The nanobody covered a largely helical surface of an ester cyclase from Actinomycetota. A small hydrophobic patch, made mostly of leucines, lay among charged side chains, and neighbouring loops offered polar groups for hydrogen bonding. All structures and outcomes described here came from model predictions, and none from experiment.

Target sequence: MNSVSERNKHKVRLFVEAVWNQGQLELVDELVAADYIGRVGCAHPGIRGPRGVRQFVASRRRTHPGLYIRIEDQIAEEDRVVTRWQATTSESAGRPPGAPPGAVRCCEGISIVRLIAGKQVDSHTQYSDLTSASAGRSPRSYPGTAGRVRGAQPLATHSPEE

Starting nanobody: QVQLQESGGGLVQAGGSLRLSCAASGTTEIINLMGWYRQAPGKEREFVATILDDGSTLYADSVKGRFTISRDNAKNTVYLQMNSLKPEDTAVYYCAVSLPGRRGFSYWGQGTQVTVSS

Folding the sequences together gives this model.
């Protein structure tokens, strides 16, 4: 539990919970390096630095009420952490009358994050949009269009796609 | 509905130690994120330390190595052990917590004064 890899996993978990799930954007400067670059798929330009991360997370949380990221798995080696995650949201603000409580839109993805001295210095994320609650994954093969975020900026770290 | 009660503040000489406590009540859920912030006169409130329910911690650079955050999940209580205190640590210290899941907002305590004399 005291290896660099284990400490890096814990830093990534803390980032997901505190910043994405709880919205404590003031913590981004302590978790993300000044020269950070995050990328989502082939999208450019990347998300840069703590300010870019704060802006991206704030935007996604505003447009997706109830956004929550669950970490499904983590693997770490040396300075990298790979996190497999699922994101759920309740579109409660736009829910039709009579819709079941807790209707959930799901996304899933994998983020690879590199850390130096406990701060994220870069990330790459690939994701898929699970277009309905509890639905199976798209049958699309890689590098299909599944999971692409139309018009969205790349994610800052192992954050959910838009 | 969540109520926070801080304790443990006071006056201490530079180089001394204090331990702050903050107990959360008004919820049956385990609070997932707990932390400490501080505000000195004439300054903005600043982050000190936070701890996740899995034990993961984060510290402000100004307190690393001197302060230790810990929690007791059964009591929904967070602690801040402050060692090697400096006059620059003088501030009102606030406990803050966040509930898991859908809420995404923080509750704050009333604050406890810590004064470090030179």
């Amino acid at each position: 539990m005291n290896s660099v890899s284990e400490r890096n996993k814990h830093k990534v978990r803390l980032f997901v919970e505190a910043v994405w799930n709880q919205g404590q954007l003031e913590l981004v400067d302590e978790l993300v390096a000044a020269d950070y670059i995050g990328r989502v798929g082939c999208a450019h330009p990347g998300i840069r630095g703590p300010r870019g991360v704060r802006q991206f997370v704030a935007s996604r949380r505003r447009t997706h009420p109830g956004l929550y990221i669950r970490i499904e798995d983590q693997i770490a080696e040396e300075d990298r952490v790979v996190t497999r995650w699922q994101a759920t949201t309740s579109e409660s603000a736009g829910r039709p009358p009579g819709a079941p409580p807790g209707a959930v839109r799901c996304c899933e993805g994998i983020s690879i994050v590199r850390l130096i001295a406990g701060k994220q210095v870069d990330s790459h994320t690939q994701y898929s949009d699970l277009t309905s609650a509890s639905a199976g994954r798209s049958p699309r093969s890689y590098p299909g269009t599944a999971g692409r975020v139309r018009g969205a900026q790349p994610l800052a770290t192992h954050s959910p796609e838009e | 509905q969540v109520q926070l009660q801080e304790s443990g503040g006071g006056l201490v000489q530079a180089g001394g130690s204090l331990r702050l406590s903050c107990a959360a009540s008004g919820t049956t859920e385990i609070i997932n994120l707990m932390g400490w912030y501080r505000q000195a006169p004439g300054k903005e409130r600043e982050f000190v330390a936070t701890i996740l329910d899995d034990g993961s911690t984060l510290y402000a650079d100004s307190v690393k190595g001197r302060f230790t955050i810990s929690r007791d999940n059964a009591k929904n209580t967070v602690y801040l052990q402050m060692n090697s205190l400096k006059p620059e640590d003088t501030a009102v210290y606030y406990c803050a917590v966040s509930l898991p899941g859908r809420r995404g907002f923080s509750y704050w305590g009333q604050g406890t004064q810590v004064t470090v004399s030179s």

Residues were numbered sequentially along each chain, without an antibody numbering scheme. At the outset, the binder's CDR2 lay over target L14, L27 and L31 and formed a salt bridge with R13. CDR1 met target E17 and A18, CDR3 rested against Q22, and the framework reached Q24 and L27. Each variant was made from the best design so far, termed the parent, and its changes were kept only if predicted binding improved.

## Variant 1: L99F, G101Y and G104R

These changes fell in CDR3, where L99 grazed target Q22, G101 grazed Y68, and G104 made faint contact with N21, Q22 and R61. The binder ended up, in the prediction, binding about as well as before. F99 and R104 formed backbone hydrogen bonds with target Q22, and Y101 lay against Y68. The added contacts did not explain the lack of gain, and the starting design remained the parent.

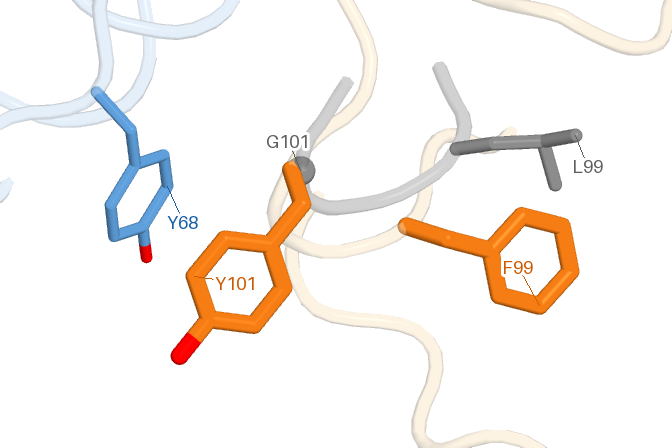
G101Y and L99F are shown with target Y68, with old side chains in gray, new ones in orange and target residues in blue. In every panel, a dashed line is a polar contact in that particular model; the text goes by what most predictions agree on, which may be fewer bonds.

## Variant 2: N32L and Y59L

In CDR1, N32 lay against target E17 and hydrogen-bonded to it, while Y59 in CDR2 only brushed E30. For this variant, the predicted strength of binding grew, and it became the parent. L32 lightly touched target R13, E17 and Q22, and L59 still brushed E30. Elsewhere, binder D61 gained a backbone hydrogen bond with target E30, and binder R103 bonded to the backbone of L67. The benefit may therefore have come from a resettling of the interface, though neither change could be credited alone.

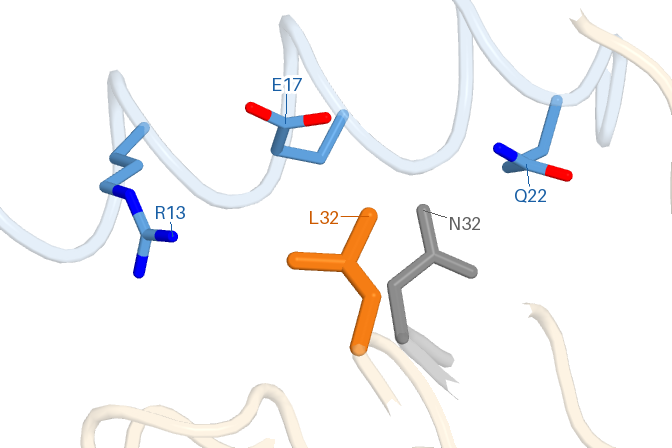
N32L is shown with target R13, E17 and Q22.

## Variant 3: R102F and R103I

Adjacent CDR3 arginines were made hydrophobic. R102 had no stable partner, whereas R103 hydrogen-bonded to the backbone of target L67. The pair was predicted to be highly detrimental to binding, and the variant could not be placed reliably on the target. An isoleucine side chain cannot donate a hydrogen bond, which made the loss of R103 a plausible cause.

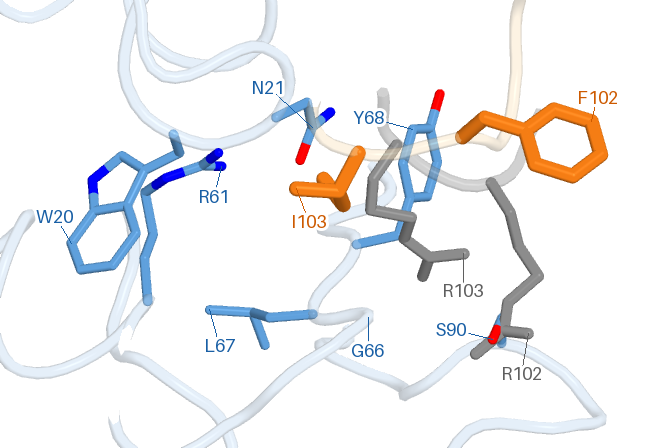
R103I and R102F are shown with target residues including R61, G66, L67 and Y68.

## Variant 4: D53E, D54Q and S56L

In CDR2, D53 and D54 formed salt bridges with target R13. D54 also lay against target H10, and S56 against H10 and L14. The model expected binding to fall steeply, and it found no dependable bound arrangement. Neutralising one aspartate and lengthening the other probably disturbed the pairing with R13, while leucine may have been too bulky at position 56.

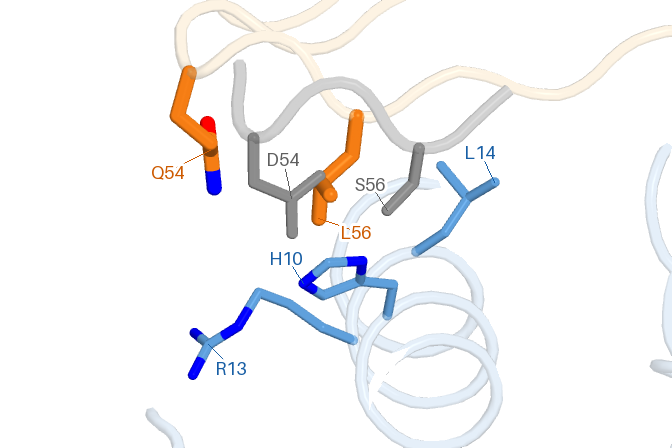
S56L and D54Q are shown with target H10, R13 and L14.

## Variant 5: L52G and R103I

L52 in CDR2 rested on target R13 and L14, and R103 linked CDR3 to the backbone of target L67. The computed verdict was a severely impaired binder, whose position on the target was uncertain. Glycine offered no side chain for packing and isoleucine no polar tip, so both loops may have lost their hold together.

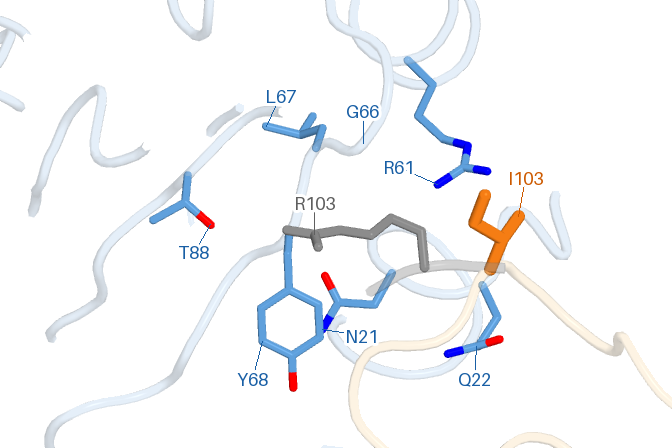
R103I is shown with target Q22, R61, L67 and nearby residues, with the variant laid onto the parent's pose.

## Variant 6: L33K and G101P

L33 in CDR1 covered target A18, while G101 in CDR3 had no lasting contact. With these changes, the binder ended up with far weaker predicted binding, and no trustworthy complex emerged. Lysine may have brought a charge onto a nonpolar spot, or proline may have restricted the backbone of CDR3. The two effects could not be separated.

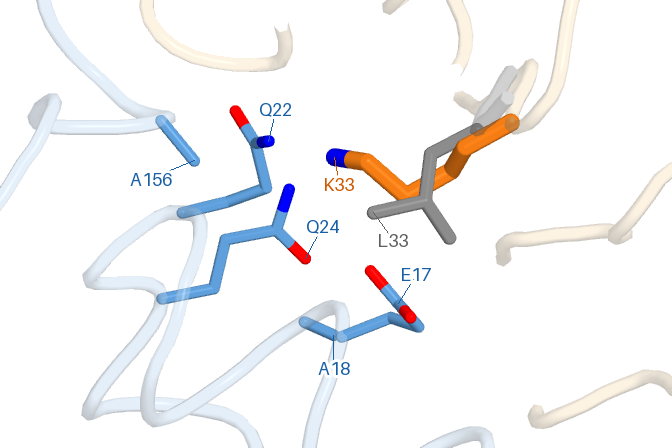
L33K is shown with target residues including E17, A18, Q22 and Q24.

## Variant 7: T50S, L52V and F105I

Each change made a side chain smaller. In CDR2, T50 skimmed target L27 and L52 lay on R13 and L14, while F105 in CDR3 lay on Q24. The modelled strength of binding shrank greatly, leaving the binder without a clear placement. Although chemically conservative, the replacements may together have left too little bulk to meet the target.

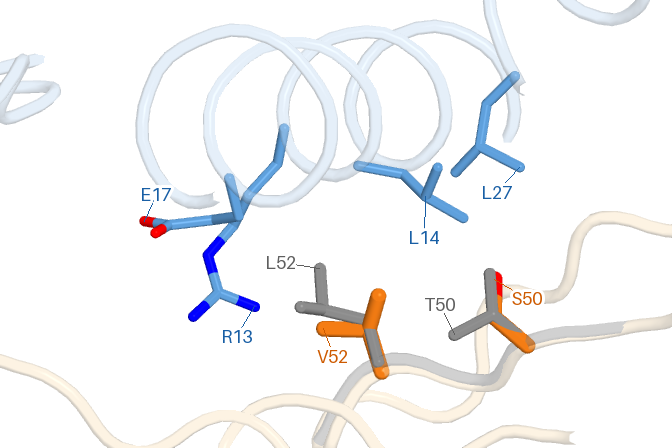
L52V and T50S are overlaid on the parent's pose with target R13, L14, E17 and L27.

## Variant 8: L52W and R103Y

Aromatic residues replaced L52, which contacted target R13 and L14, and R103, which bonded to the backbone of target L67. Relative to the parent, this was expected to be strongly detrimental to binding. No reliable structure was available to show why, but tryptophan could have crowded the helix, and tyrosine might not have reproduced the arginine's hydrogen bond.

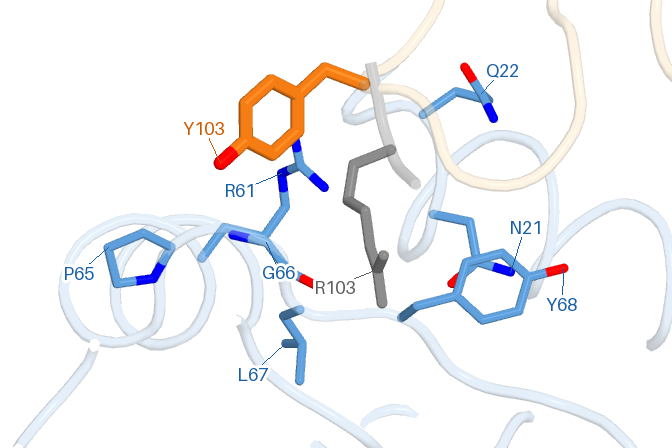
R103Y is overlaid on the parent's pose with target residues including R61, G66, L67 and Y68.

## Variant 9: L52F and R103G

The leucine against target R13 and L14 now became phenylalanine, and the arginine reaching target L67 became glycine. The model expected binding to fall sharply and could not settle on a binding mode. Glycine necessarily gave up the side-chain hydrogen bond, so any additional cost of the ring at position 52 remained unclear.

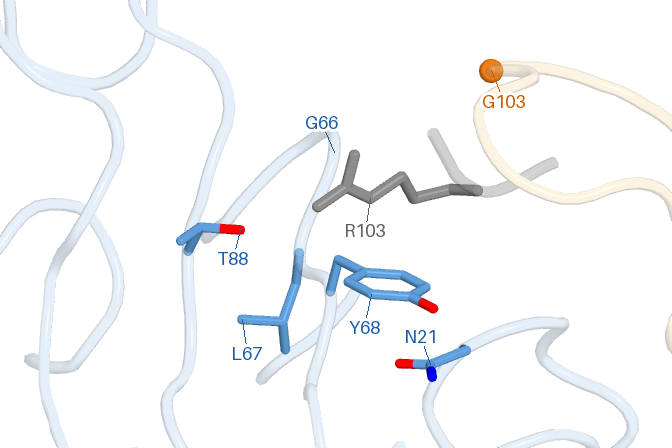
R103G is overlaid on the parent's pose with target N21, G66, L67, Y68 and T88.

## Variant 10: L52D and D54W

Both changes lay in CDR2, where L52 covered target R13 and L14, and D54 paired with R13 while touching H10. The prediction was for a greatly impaired binder with no well-defined position. A carboxylate probably suited the surface of target L14 poorly, and tryptophan could not replace the salt bridge.

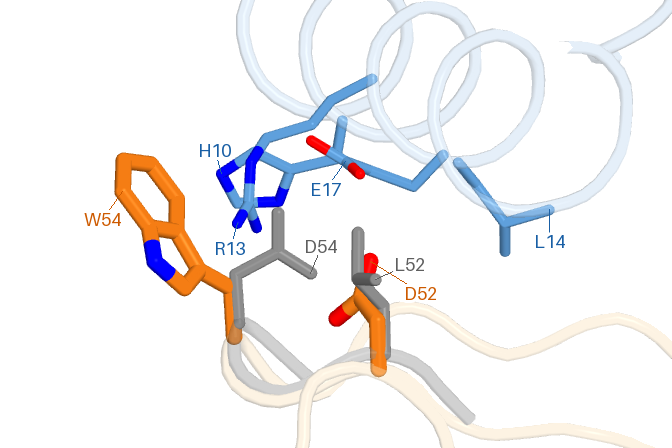
D54W and L52D are overlaid on the parent's pose with target H10, R13, L14 and E17.

## Variant 11: L52Y, S56R and F105L

In the parent, L52 contacted target R13 and L14, S56 contacted H10 and L14, and F105 contacted Q24. The altered nanobody was predicted to bind far worse, and its contacts could not be assigned with confidence. Arginine at position 56 would have put bulk and positive charge near target K11 and R13, although either of the other changes could also have spoiled the fit.

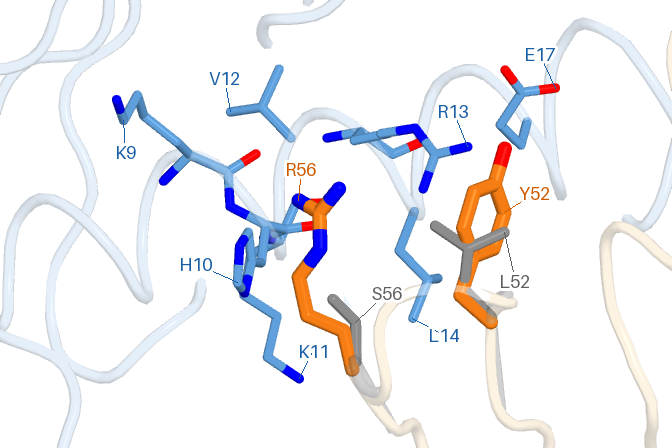
L52Y and S56R are overlaid on the parent's pose with target residues including H10, K11, R13 and L14.

## Variant 12: L58V and G104K

L58 in CDR2 sat among target L14, L27, E30 and L31, while G104 in CDR3 grazed Q22. For this variant, the computed strength of binding grew, and both changes were carried forward. V58 kept the same partners with a shorter side chain. Binder K104 and F105 gained backbone hydrogen bonds with target Q22, as did G101 with Y68, although framework Y37 ceased to lie against target E26. The new bonds suggested a better-seated CDR3, but the share of each change was not isolated.

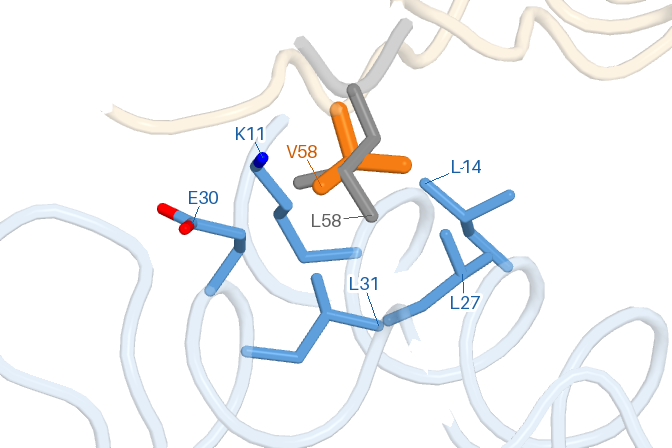
L58V is shown with target K11, L14, L27, E30 and L31.

## Variant 13: D54Q and V58W

D54 touched target H10 and paired with R13, and V58 occupied the patch formed by target L14, L27, E30 and L31. The changes were predicted to be very detrimental relative to the new parent, and no credible placement resulted. Glutamine lacked the charge for a salt bridge, and tryptophan was probably too large for a site that had accepted leucine and valine.

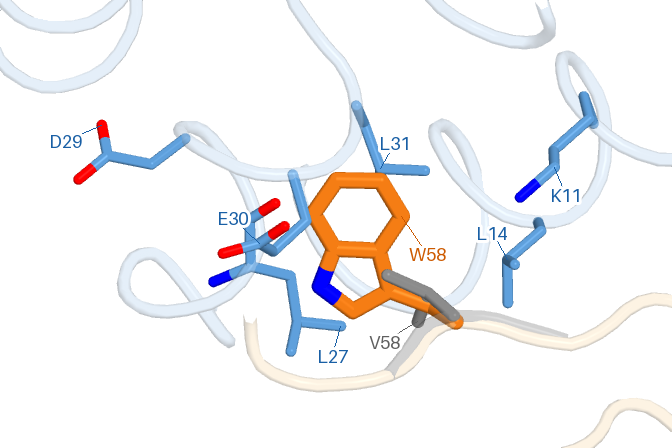
V58W is overlaid on the parent's pose with target residues including L14, L27, E30 and L31.

## Variant 14: I30S, S56A and R102S

I30 in CDR1 had no persistent contact, S56 in CDR2 lay against target H10 and L14, and R102 in CDR3 by now made a backbone hydrogen bond with Q22. The model expected binding to rise, and this variant became the parent. S30 still had no stable partner, A56 preserved the packing, and S102 kept the backbone bond while adding a further hydrogen bond to target Q22. That bond and a less polar residue beside target L14 were both plausible contributors.

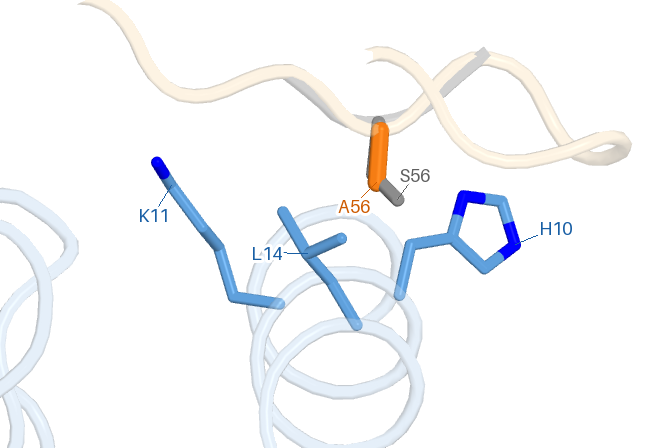
S56A is shown with target H10, K11 and L14.

## Variant 15: T50P, S98A and R103S

T50 in CDR2 lightly touched target L14, Q24 and L27, and S98 in CDR3 brushed Q22. R103 lay on target G66, bonded to the backbone of L67, and made a backbone hydrogen bond with R61 despite their like charges. The computed verdict was an impaired binder. P50 and A98 settled against target L27 and Q22 respectively, but S103 retained only the contact with G66. Binder L33 also lost its packing with target E17, Y37 its hydrogen bond to E26, and V58 its packing with L27. These losses apparently outweighed the local gains.

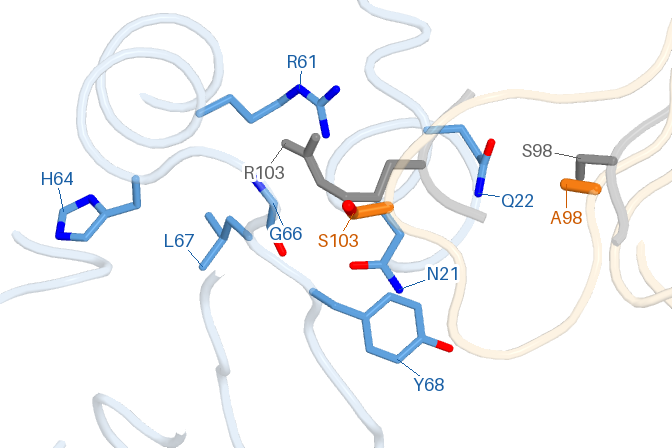
R103S and S98A are shown with target residues including Q22, R61, G66 and L67.

## Variant 16: L32M, D53E and R103K

Each change preserved the character of its side chain. L32 rested on target E17, D53 paired with R13, and R103 engaged R61, G66 and L67. The binder ended up with much weaker predicted binding. M32 still covered target E17, but E53 had no stable contact, K103 only skimmed P65 and G66, and binder G101 lost its backbone bond with Y68. Charge alone thus seemed insufficient, with side-chain length and shape probably mattering at position 53, position 103 or both.

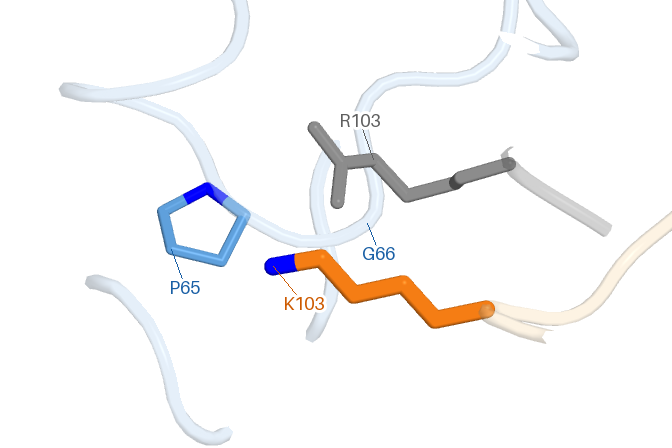
R103K is shown with target P65 and G66, with the parent laid onto the variant's pose.

## Variant 17: L52F, V58L and L59I

Within CDR2, L52 lay across target R13, L14 and E17, V58 sat among L14, L27, E30 and L31, and L59 grazed E30. The predicted strength of binding shrank drastically, and the complex was no longer well defined. Leucine had been accommodated at position 58 before and position 59 was peripheral, so crowding by F52 seemed the likeliest cause, though it was not tested alone.

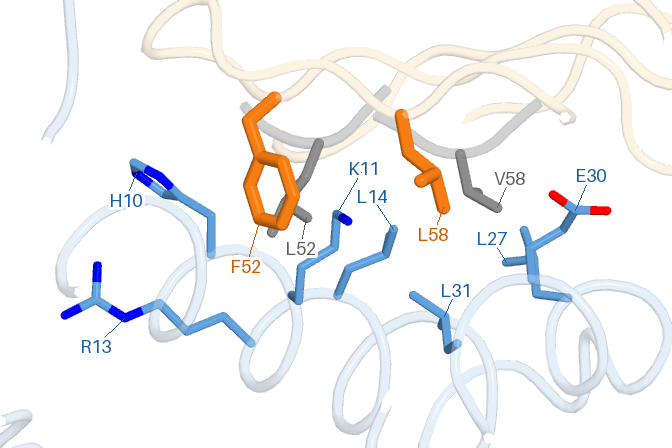
V58L and L52F are shown with target residues including R13, L14, L27, E30 and L31.

## Variant 18: L99V and R103Y

In CDR3, L99 made slight contact with target Q22, while R103 engaged R61, G66 and L67. The pair was predicted to be detrimental to binding. V99 had no steady partner, Y103 kept only the packing against target G66, and binder K104 and F105 lost their backbone bonds with Q22. The disturbance therefore appeared to spread along the loop.

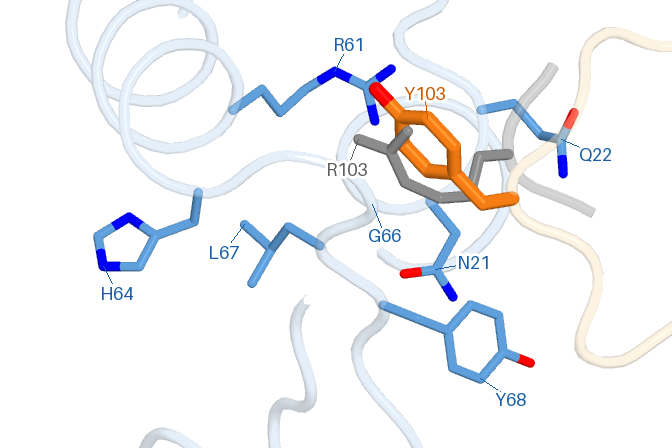
R103Y is shown with target residues including Q22, R61, G66, L67 and Y68.

## The resulting design and the target's preferences

The best design overall was variant 14, which carried N32L, Y59L, L58V, G104K, I30S, S56A and R102S. It was predicted to bind far better than the starting nanobody, and its interface was modelled with confidence.

Final nanobody: QVQLQESGGGLVQAGGSLRLSCAASGTTESILLMGWYRQAPGKEREFVATILDDGATVLADSVKGRFTISRDNAKNTVYLQMNSLKPEDTAVYYCAVSLPGSRKFSYWGQGTQVTVSS

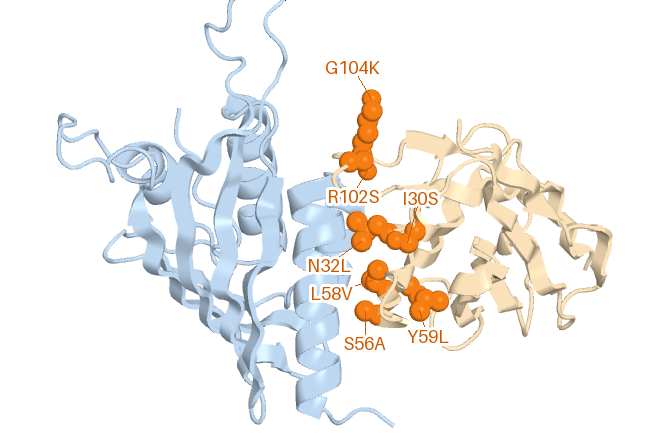
The whole final complex is shown with the target in pale blue, the binder in pale orange and the side chains that differ from the start as orange spheres.

Because every variant combined changes, the preferences of individual positions remained inferences. Over the helices, the predictions favoured aliphatic binder residues of modest size: leucine at 52 against target R13, L14 and E17, valine at 58 on the leucine patch, and leucines at 32 and 33 around target E17 and A18. They also favoured a small residue, alanine or serine, at 56, and aspartates at 53 and 54 to pair with target R13. The framework supported this face, with Y37 hydrogen-bonding to target Q24 and E26, F47 covering E26 and L27, and D61 and K64 engaging E30.

On the target's loops, the predictions favoured a CDR3 held largely by hydrogen bonds involving the backbone, from S102, K104 and F105 to target Q22 and from G101 to Y68. Arginine was preferred at 103, where it reached target R61, G66 and L67.

Every variant that replaced binder L52, D53, D54 or R103 had poorer predicted binding, even when the replacement was conservative. The predictions also weighed against large side chains at 56 and 58 and, less firmly, against a charge at 33, proline at 101 or loss of the aromatic ring at 105.